Minibinder mutations against a dimethyladenosine transferase

The target is a dimethyladenosine transferase from Micrococcales.

Target sequence, possibly a single domain of the protein: MTSPTPAPAGPTCVARQIVVDAAPTEVFALLANPHRHHEVDGSGTVKQDVIGPRRLAEGDRFRVSMRMLGIPYAITSTVTRLEDDRAIEWRHPGGHRWRWEFEPTGDGRTRVTETFDHTDSPSWLMRLIKAPERNAEGIEKSLARLQRLFADR

Starting minibinder: DEIERYAATIPSDDGRIRVEVARVRDPETGETNTIVILGDSGLLFDINTGTVMDRNFDIVEVSPEIFEKLAAKARAAVEKVEEELEQ

The two are predicted to dock like this:
């Protein structure tokens, strides 16, 4: 088992990467199904119900329902990029994007990169809440859970 | 700086809640936003846009009934802070 490491990223992005013991098609299939995202979610959200396709395509929307301190709320995302077995990206209503990229390692495994891209988000929001720093921690947790998921099978 | 934070306590259904009011100025556009952080829900409310955010800083959707309750608390928080600043 390895720890997530920094990945190349632009000035308005935070990215980490890890190697996962599965082929790109297997890892991509998990991330392309928003109903399975809870399996790798590092946020600690109490409950997630999902409305959306079980296999995402570019332009699709999916809605995730959650609770915070007893308050129900939801987030609707739009898929902005999807390349079979290579990449998935979606945009949240605030403008920031989550991007997953899958690169074969050549030995049957996958290098997975998760990126928080806040290029199109208001800069005041990023400063107020220190979103890049907090999301770096969340990314590292998600990648570690992903690695464990495929290692434990 | 571009972000000023104020704390206050306001009445709620079951007592009093702690709130924070942040005034934020975008240095590139000059736009200002007043953000209320509600201690009882952990949600944030932007007074200027009517936007609700969660603690992971995502813009979120809530029911109309919940929205109106959050908005009312956010307005009360701003009023309380402004009263205290005038003293």
């Amino acid at each position: 088992m390895t720890s997530p490491t920094p990945a190349p990223a632009g000035p308005t992005c935070v990215a980490r990467q890890i190697v996962v013991d599965a082929a790109p098609t297997e890892v991509f299939a998990l991330l392309a199904n928003p109903h399975r995202h809870h399996e790798v979610d590092g946020s600690g959200t109490v409950k997630q119900d999902v409305i959306g396709p079980r296999r995402l395509a570019e332009g699709d929307r999916f809605r995730v329902s959650m609770r915070m301190l007893g308050i129900p709320y939801a987030i609707t995302s739009t898929v902005t990029r999807l390349e079979d077995d290579r990449a998935i990206e979606w945009r949240h209503p605030g403008g920031h994007r989550w991007r997953w990229e899958f690169e074969p390692t050549g030995d049957g495994r996958t290098r997975v990169t998760e990126t928080f891209d806040h290029t199109d988000s208001p800069s005041w929001l990023m400063r107020l809440i220190k979103a890049p720093e907090r999301n770096a921690e969340g990314i590292e947790k998600s990648l570690a859970r992903l690695q464990r998921l495929f290692a434990d099978r | 700086d571009e972000i000023e934070r104020y704390a206050a306590t306001i009445p709620s259904d079951d007592g009093r809640i702690r709130v924070e009011v942040a005034r934020v100025r975008d240095p590139e556009t000059g736009e200002t936003n007043t953000i209320v952080i509600l201690g009882d829900s952990g949600l944030l409310f932007d007074i200027n846009t009517g936007t609700v955010m969660d603690r992971n800083f995502d813009i979120v959707e809530v029911s109309p009934e919940i929205f109106e309750k959050l908005a009312a608390k956010a307005r009360a928080a701003v009023e309380k802070v402004e009263e205290e600043l005038e003293q």

All structures and outcomes here are computational predictions, with no assay behind them.

Round 1. D54L replaces a binder loop aspartate that lies against the target's Y73. Predicted binding is much weaker, and the starting design remains the current lead. The model no longer places the binder with any confidence, so there are no new contacts to interpret. Leucine might seem a natural partner for a tyrosine ring, but this loop may need a small polar group here, either to hold its shape or to stay solvated.

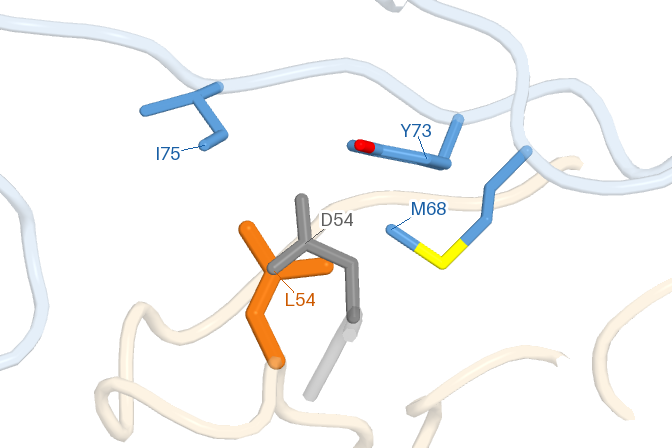
D54L near the target's M68, Y73 and I75, with the old side chain in gray, the new one in orange and target residues in blue. Each close-up shows one of several predicted models, with close polar atoms joined by dashes; the text goes by what most predictions agree on, which may be fewer bonds.

Round 2. E61W changes a loop glutamate that forms a salt bridge with the target's R63, hydrogen bonds to T76, and meets A74 through both packing and a backbone hydrogen bond. The mutation is predicted to destabilize the complex and is dropped. Tryptophan keeps only the backbone bond, which needs no particular side chain. The likely cost is the loss of the carboxylate's polar partners, with no new packing from the ring to compensate.

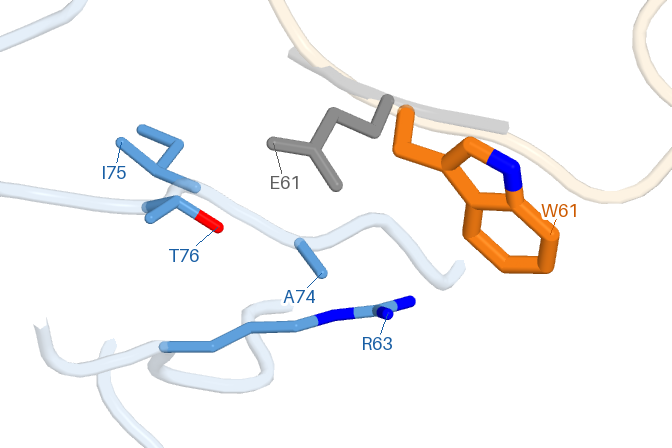
E61W with the target's R63, A74, I75 and T76.

Round 3. F57G removes a loop phenylalanine that rests on the target's I129. By the model, this design is more likely to bind, and it becomes the current lead. The glycine only grazes the target's G94, H96, L125 and I129, and the binder's R55 comes away from target M68. Lost contacts hardly explain a gain. Possibly the ring crowds the site, or glycine allows a backbone conformation that seats the neighboring residues better.

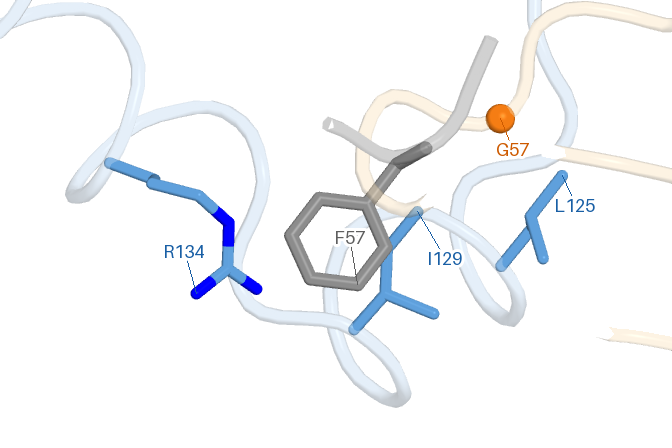
F57G beside the target's L125, I129 and R134.

Round 4. R55P replaces a loop arginine that now sits close to another positive charge, the target's R134. Predicted binding is about the same, so the arginine stays. Proline removes the like-charge pairing and packs against target M68. Both look helpful on paper, but either they are worth little or proline's restriction of the backbone offsets them.

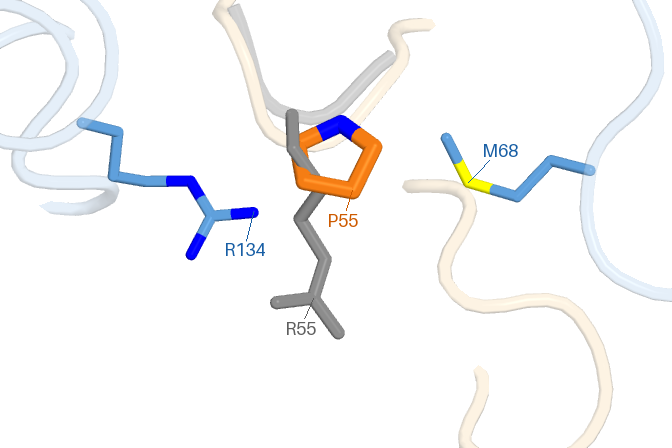
R55P with the target's M68 and R134.

Round 5. R5L, in the binder's first strand, changes an arginine that leans on the target's L128. The model finds the complex about as stable as before, and the mutation is not kept. Leucine, though hydrophobic, makes no lasting contact with the target, perhaps because it is too short. The arginine's packing appears dispensable.

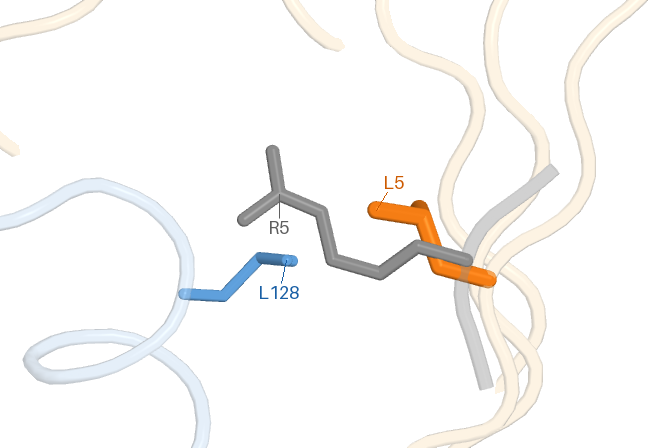
R5L and the target's L128.

Round 6. D58S shortens a loop aspartate that hydrogen bonds to the target's H92 and H96 and packs against both histidines and I75. Predicted binding is much stronger, and this design, carrying F57G and D58S, takes over as the current lead. Serine keeps the hydrogen bonds to both histidines and the packing on H92, while the binder's R55 now lies against target M68 and R134. A carboxylate is costly to strip of water, so a small neutral hydroxyl may satisfy the same partners more cheaply and let the loop settle.

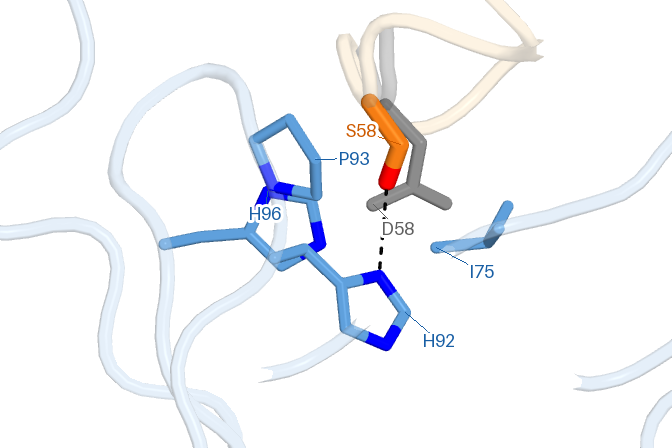
D58S among the target's I75, H92, P93 and H96.

Round 7. N33H alters a third-strand asparagine that touches the target's W124. The design is no more or less likely to bind, by the model, and is set aside. Histidine keeps that contact. Elsewhere, binder D26 reaches W124, binder S58 touches target I75, and binder R5 trades its packing on target L128 for a hydrogen bond to that residue's backbone. These rearrangements apparently add up to little.

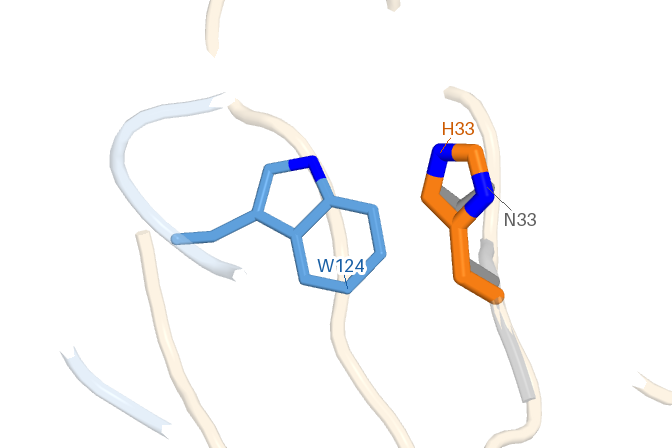
N33H next to the target's W124.

Round 8. N56Q lengthens a loop asparagine that hydrogen bonds to the target's N135. Predicted binding holds steady, and the current lead stands. Glutamine packs against N135 without the hydrogen bond, and binder R55 loses both its contact with target M68 and its backbone hydrogen bond to R134. This suggests that the polar links on this side of the loop are not essential.

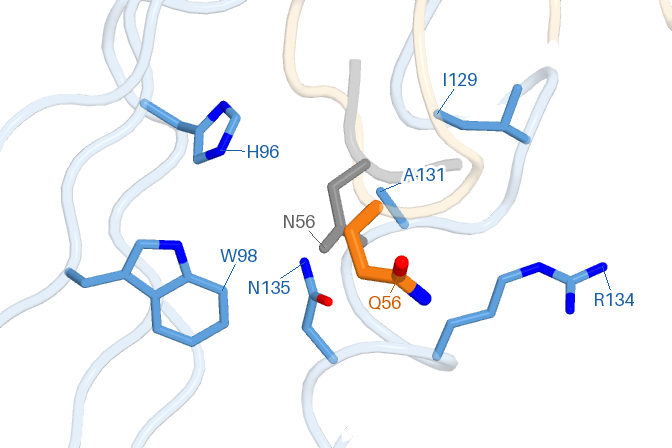
N56Q with target residues including H96, W98, R134 and N135.

Round 9. R23F replaces a second-strand arginine that has no persistent contact with the target. The predicted stability of the complex is essentially unchanged, so R23 remains. Phenylalanine finds no partner either, and the only new contact is between binder S58 and target I75. The position probably points away from the interface.

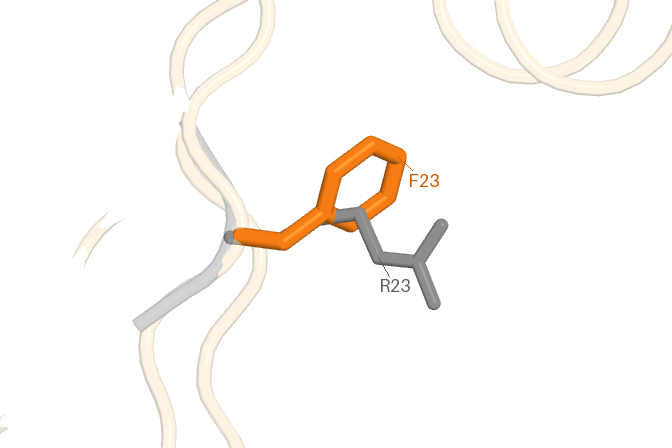
R23F, with no target residue near enough to draw.

Round 10. R55P returns, now alongside S58, where the arginine packs on the target's M68 and R134 and makes a backbone hydrogen bond to R134 despite their like charges. Again the model sees no real difference in binding, and proline is not adopted. It keeps the M68 contact and the backbone bond, while the charge clash and the packing on R134 both go. Taken with round 4, this suggests that the nearby positive charge is not a serious liability.

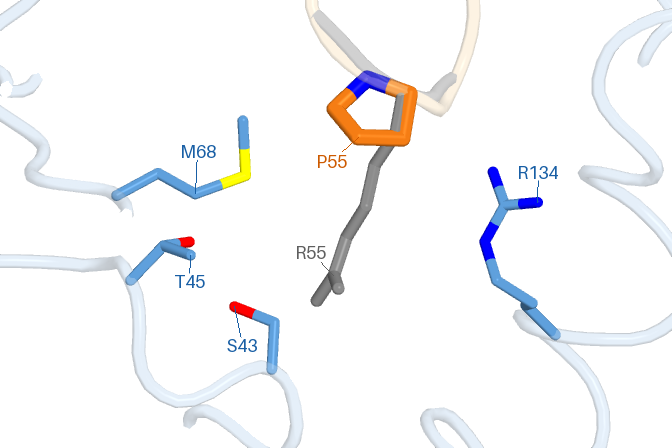
R55P near the target's S43, T45, M68 and R134.

Round 11. D54N swaps the aspartate lying against the target's Y73 for its neutral amide counterpart. Predicted binding stays level, and the current lead keeps D54. Asparagine still packs on Y73, although binder R55 slips off target M68. The negative charge therefore seems unnecessary. What aspartate and asparagine share, and leucine lacks, is a compact polar end, though leucine was tested before the loop acquired G57 and S58.

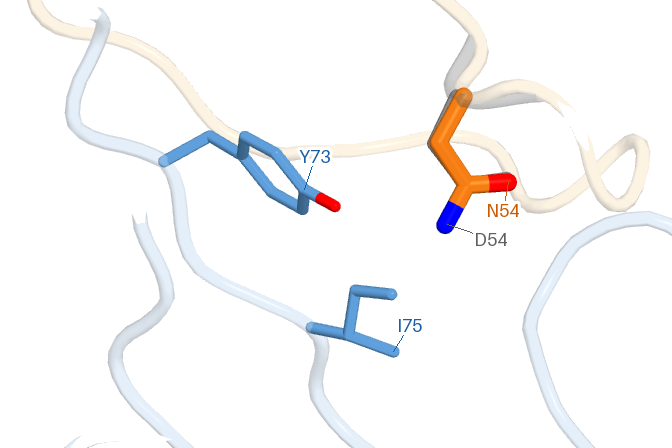
D54N with the target's Y73 and I75.

Round 12. V60A trims a loop valine that sits against the target's Y73 and I75. It is predicted neither to stabilize nor to destabilize the complex, and is not carried forward. Alanine retains only the Y73 contact. Meanwhile binder S58 picks up I75, binder D54 hydrogen bonds to Y73, and binder I59 leaves target G94. The neighbors may be making up for the missing methyl groups.

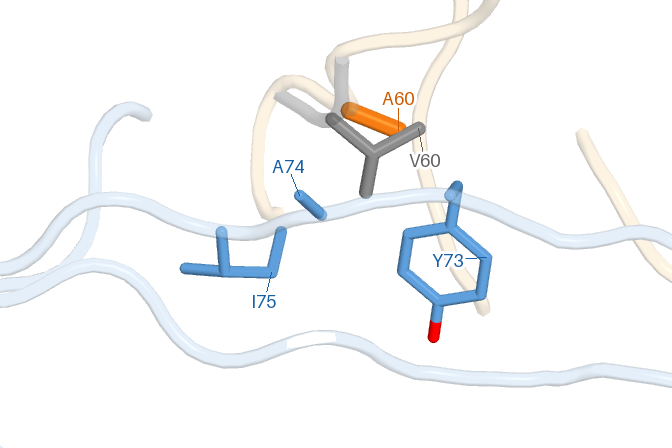
V60A beside the target's Y73, A74 and I75.

Round 13. I3L rebranches a first-strand isoleucine that only brushes the target's W124 and L128 in the current lead. The modelled likelihood of binding is much the same, and isoleucine stays. Leucine is just as loosely engaged, as one might expect of an isomer at the edge of a hydrophobic patch.

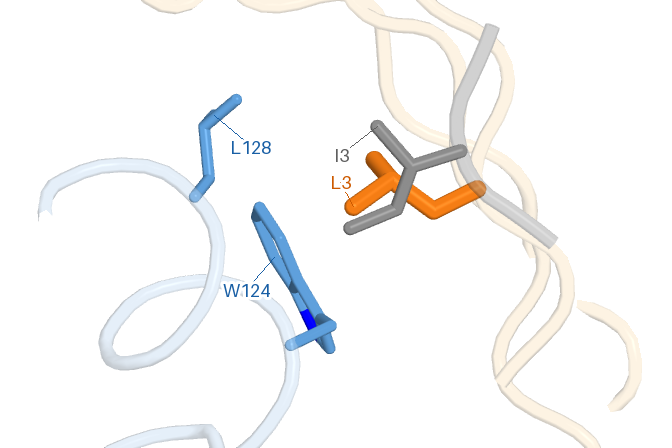
I3L with the target's W124 and L128.

Round 14. D40V changes a loop aspartate that makes only glancing contact with the target's L69. With no appreciable shift in predicted binding, the mutation is left behind. Valine engages L69 no better. Farther off, binder S58 touches target I75, while binder D54 and R55 lose their packing on target Y73 and M68, respectively. A hydrophobic side chain probably gains nothing when it is held this far from its partner.

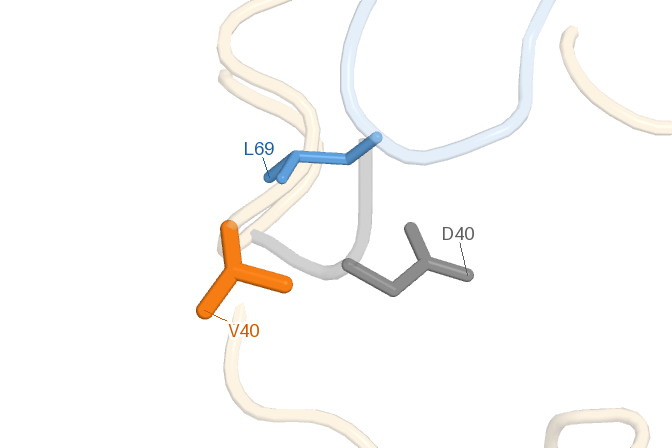
D40V and the target's L69.

Round 15. D40Y puts a large aromatic in place of the same aspartate, at the fringe of the target's L69. The complex is predicted to be about equally stable, and D40 is retained. Tyrosine also scarcely reaches L69. Since neither hydrophobicity nor extra length helps, position 40 seems to lie outside the working interface.

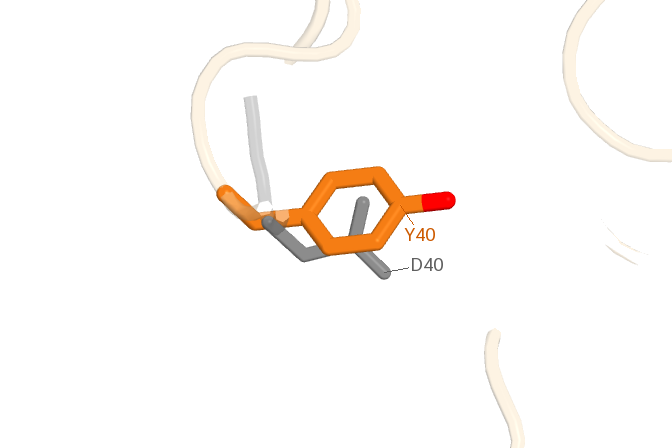
D40Y, with no target residue close enough to be shown.

Round 16. L43F enlarges a leucine in the binder's fourth strand that packs on the target's I71. By the model, binding is about as likely as before, so the current lead is unchanged. Phenylalanine spreads across the target's M68, I71 and Y73, but binder D54 loses Y73 and binder R55 draws away from target R134. The ring may simply be gaining contact at the loop's expense.

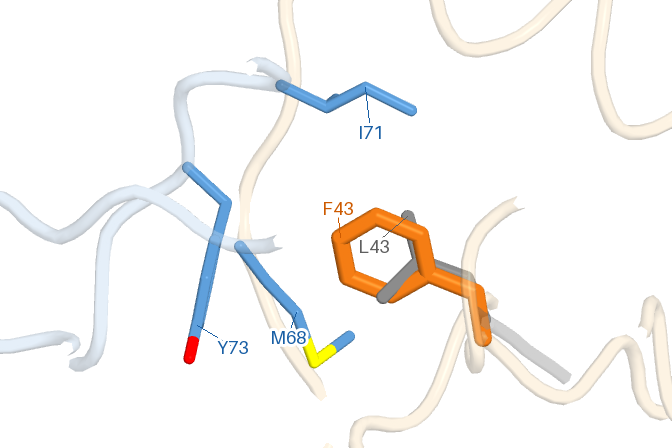
L43F against the target's M68, I71 and Y73.

Round 17. R5K exchanges the arginine resting on the target's L128 for the other long, positively charged residue. Predicted binding is comparable, and the mutation is not taken up. Lysine keeps the packing, presumably through its aliphatic stem, and binder D1 gains a backbone hydrogen bond to target R127. With arginine, leucine and lysine faring alike, position 5 looks permissive.

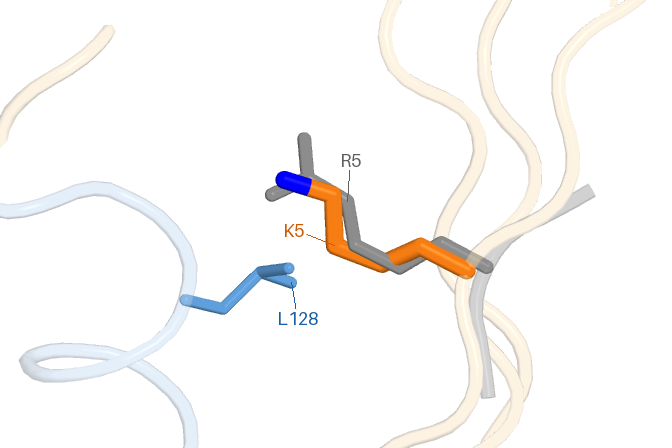
R5K beside the target's L128.

Round 18. V60F puts an aromatic ring in place of the valine that contacts the target's Y73 and I75. Predicted binding is weaker, and the valine is kept. Phenylalanine touches the same residues, and binder L43 and S58 gain contacts with target M68 and I75, respectively. However, binder E61 loses its salt bridge to target R63, S58 stops packing on target H92, and binder N33 leaves target W124. Given that alanine is tolerated, the likely problem is bulk, with the ring pushing its neighbors out of position.

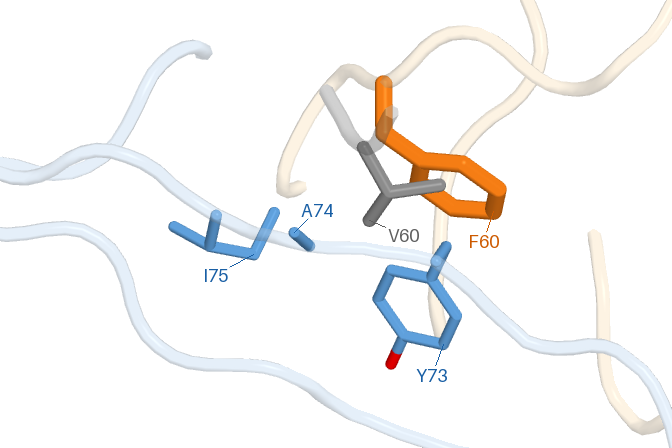
V60F with the target's Y73, A74 and I75.

Round 19. N33W replaces the asparagine touching the target's W124 with a tryptophan. The model predicts no meaningful change in the stability of the complex, and the current lead stays in place. The new ring packs on W124, while binder D1 loses its own contact there. Asparagine, histidine and tryptophan all serve about equally, which suggests that a larger surface at this position buys little.

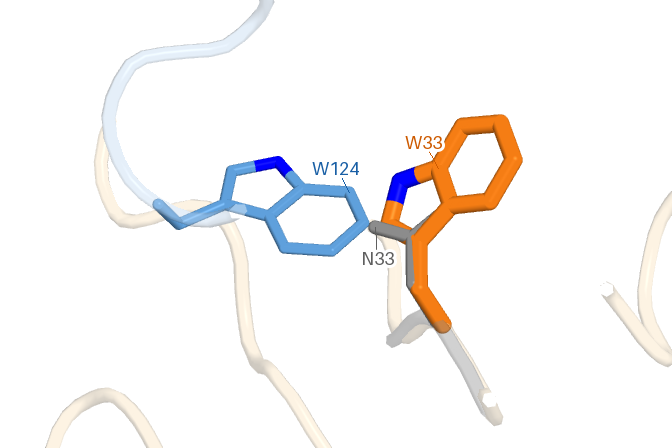
N33W against the target's W124.

The best design overall is the one from round 6, which carries F57G and D58S. Its interface is modelled with confidence, and its predicted binding is much stronger than that of the starting design.

Final sequence: DEIERYAATIPSDDGRIRVEVARVRDPETGETNTIVILGDSGLLFDINTGTVMDRNGSIVEVSPEIFEKLAAKARAAVEKVEEELEQ

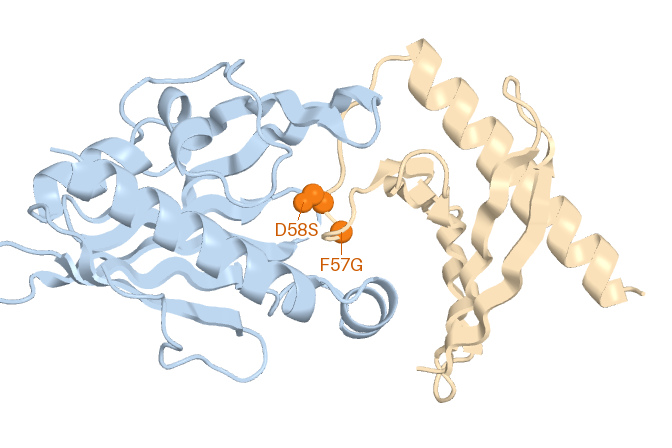
The final complex, with the target in pale blue, the binder in pale orange and the mutated positions 57 and 58 as orange spheres.

What the predictions favor against this target is above all a well-fitted binder loop from 54 to 62, running along the target's Y73 to T76 and past H92 to H96. Glycine is preferred to phenylalanine at 57. Next to it, serine is preferred to aspartate at 58, where it hydrogen bonds to the target's H92 and H96. Position 61 is best left as glutamate, pairing with target R63 and T76 while its backbone bonds to A74. Position 60 suits a small hydrophobic residue, valine or alanine, and position 54 a compact polar one, aspartate or asparagine, both against target Y73.

Hydrophobic packing completes the modelled interface. Binder A22, V24 and I35 cover the target's W124 and L128, while binder L43, V62 and I66 meet the target's I71 to Y73, and binder I59 lies on target P93 and G94. Of these binder residues only L43 was varied, so the importance of the rest is inferred from the structure alone. Binder positions 3, 5, 23, 33, 40, 43, 55 and 56 accept the substitutions tried without predicted gain.

The predictions argue against adding greasy bulk to the loop, in particular leucine at 54, phenylalanine at 57 or 60, and tryptophan at 61. They favor small side chains with well-placed polar groups there over simply making more contact.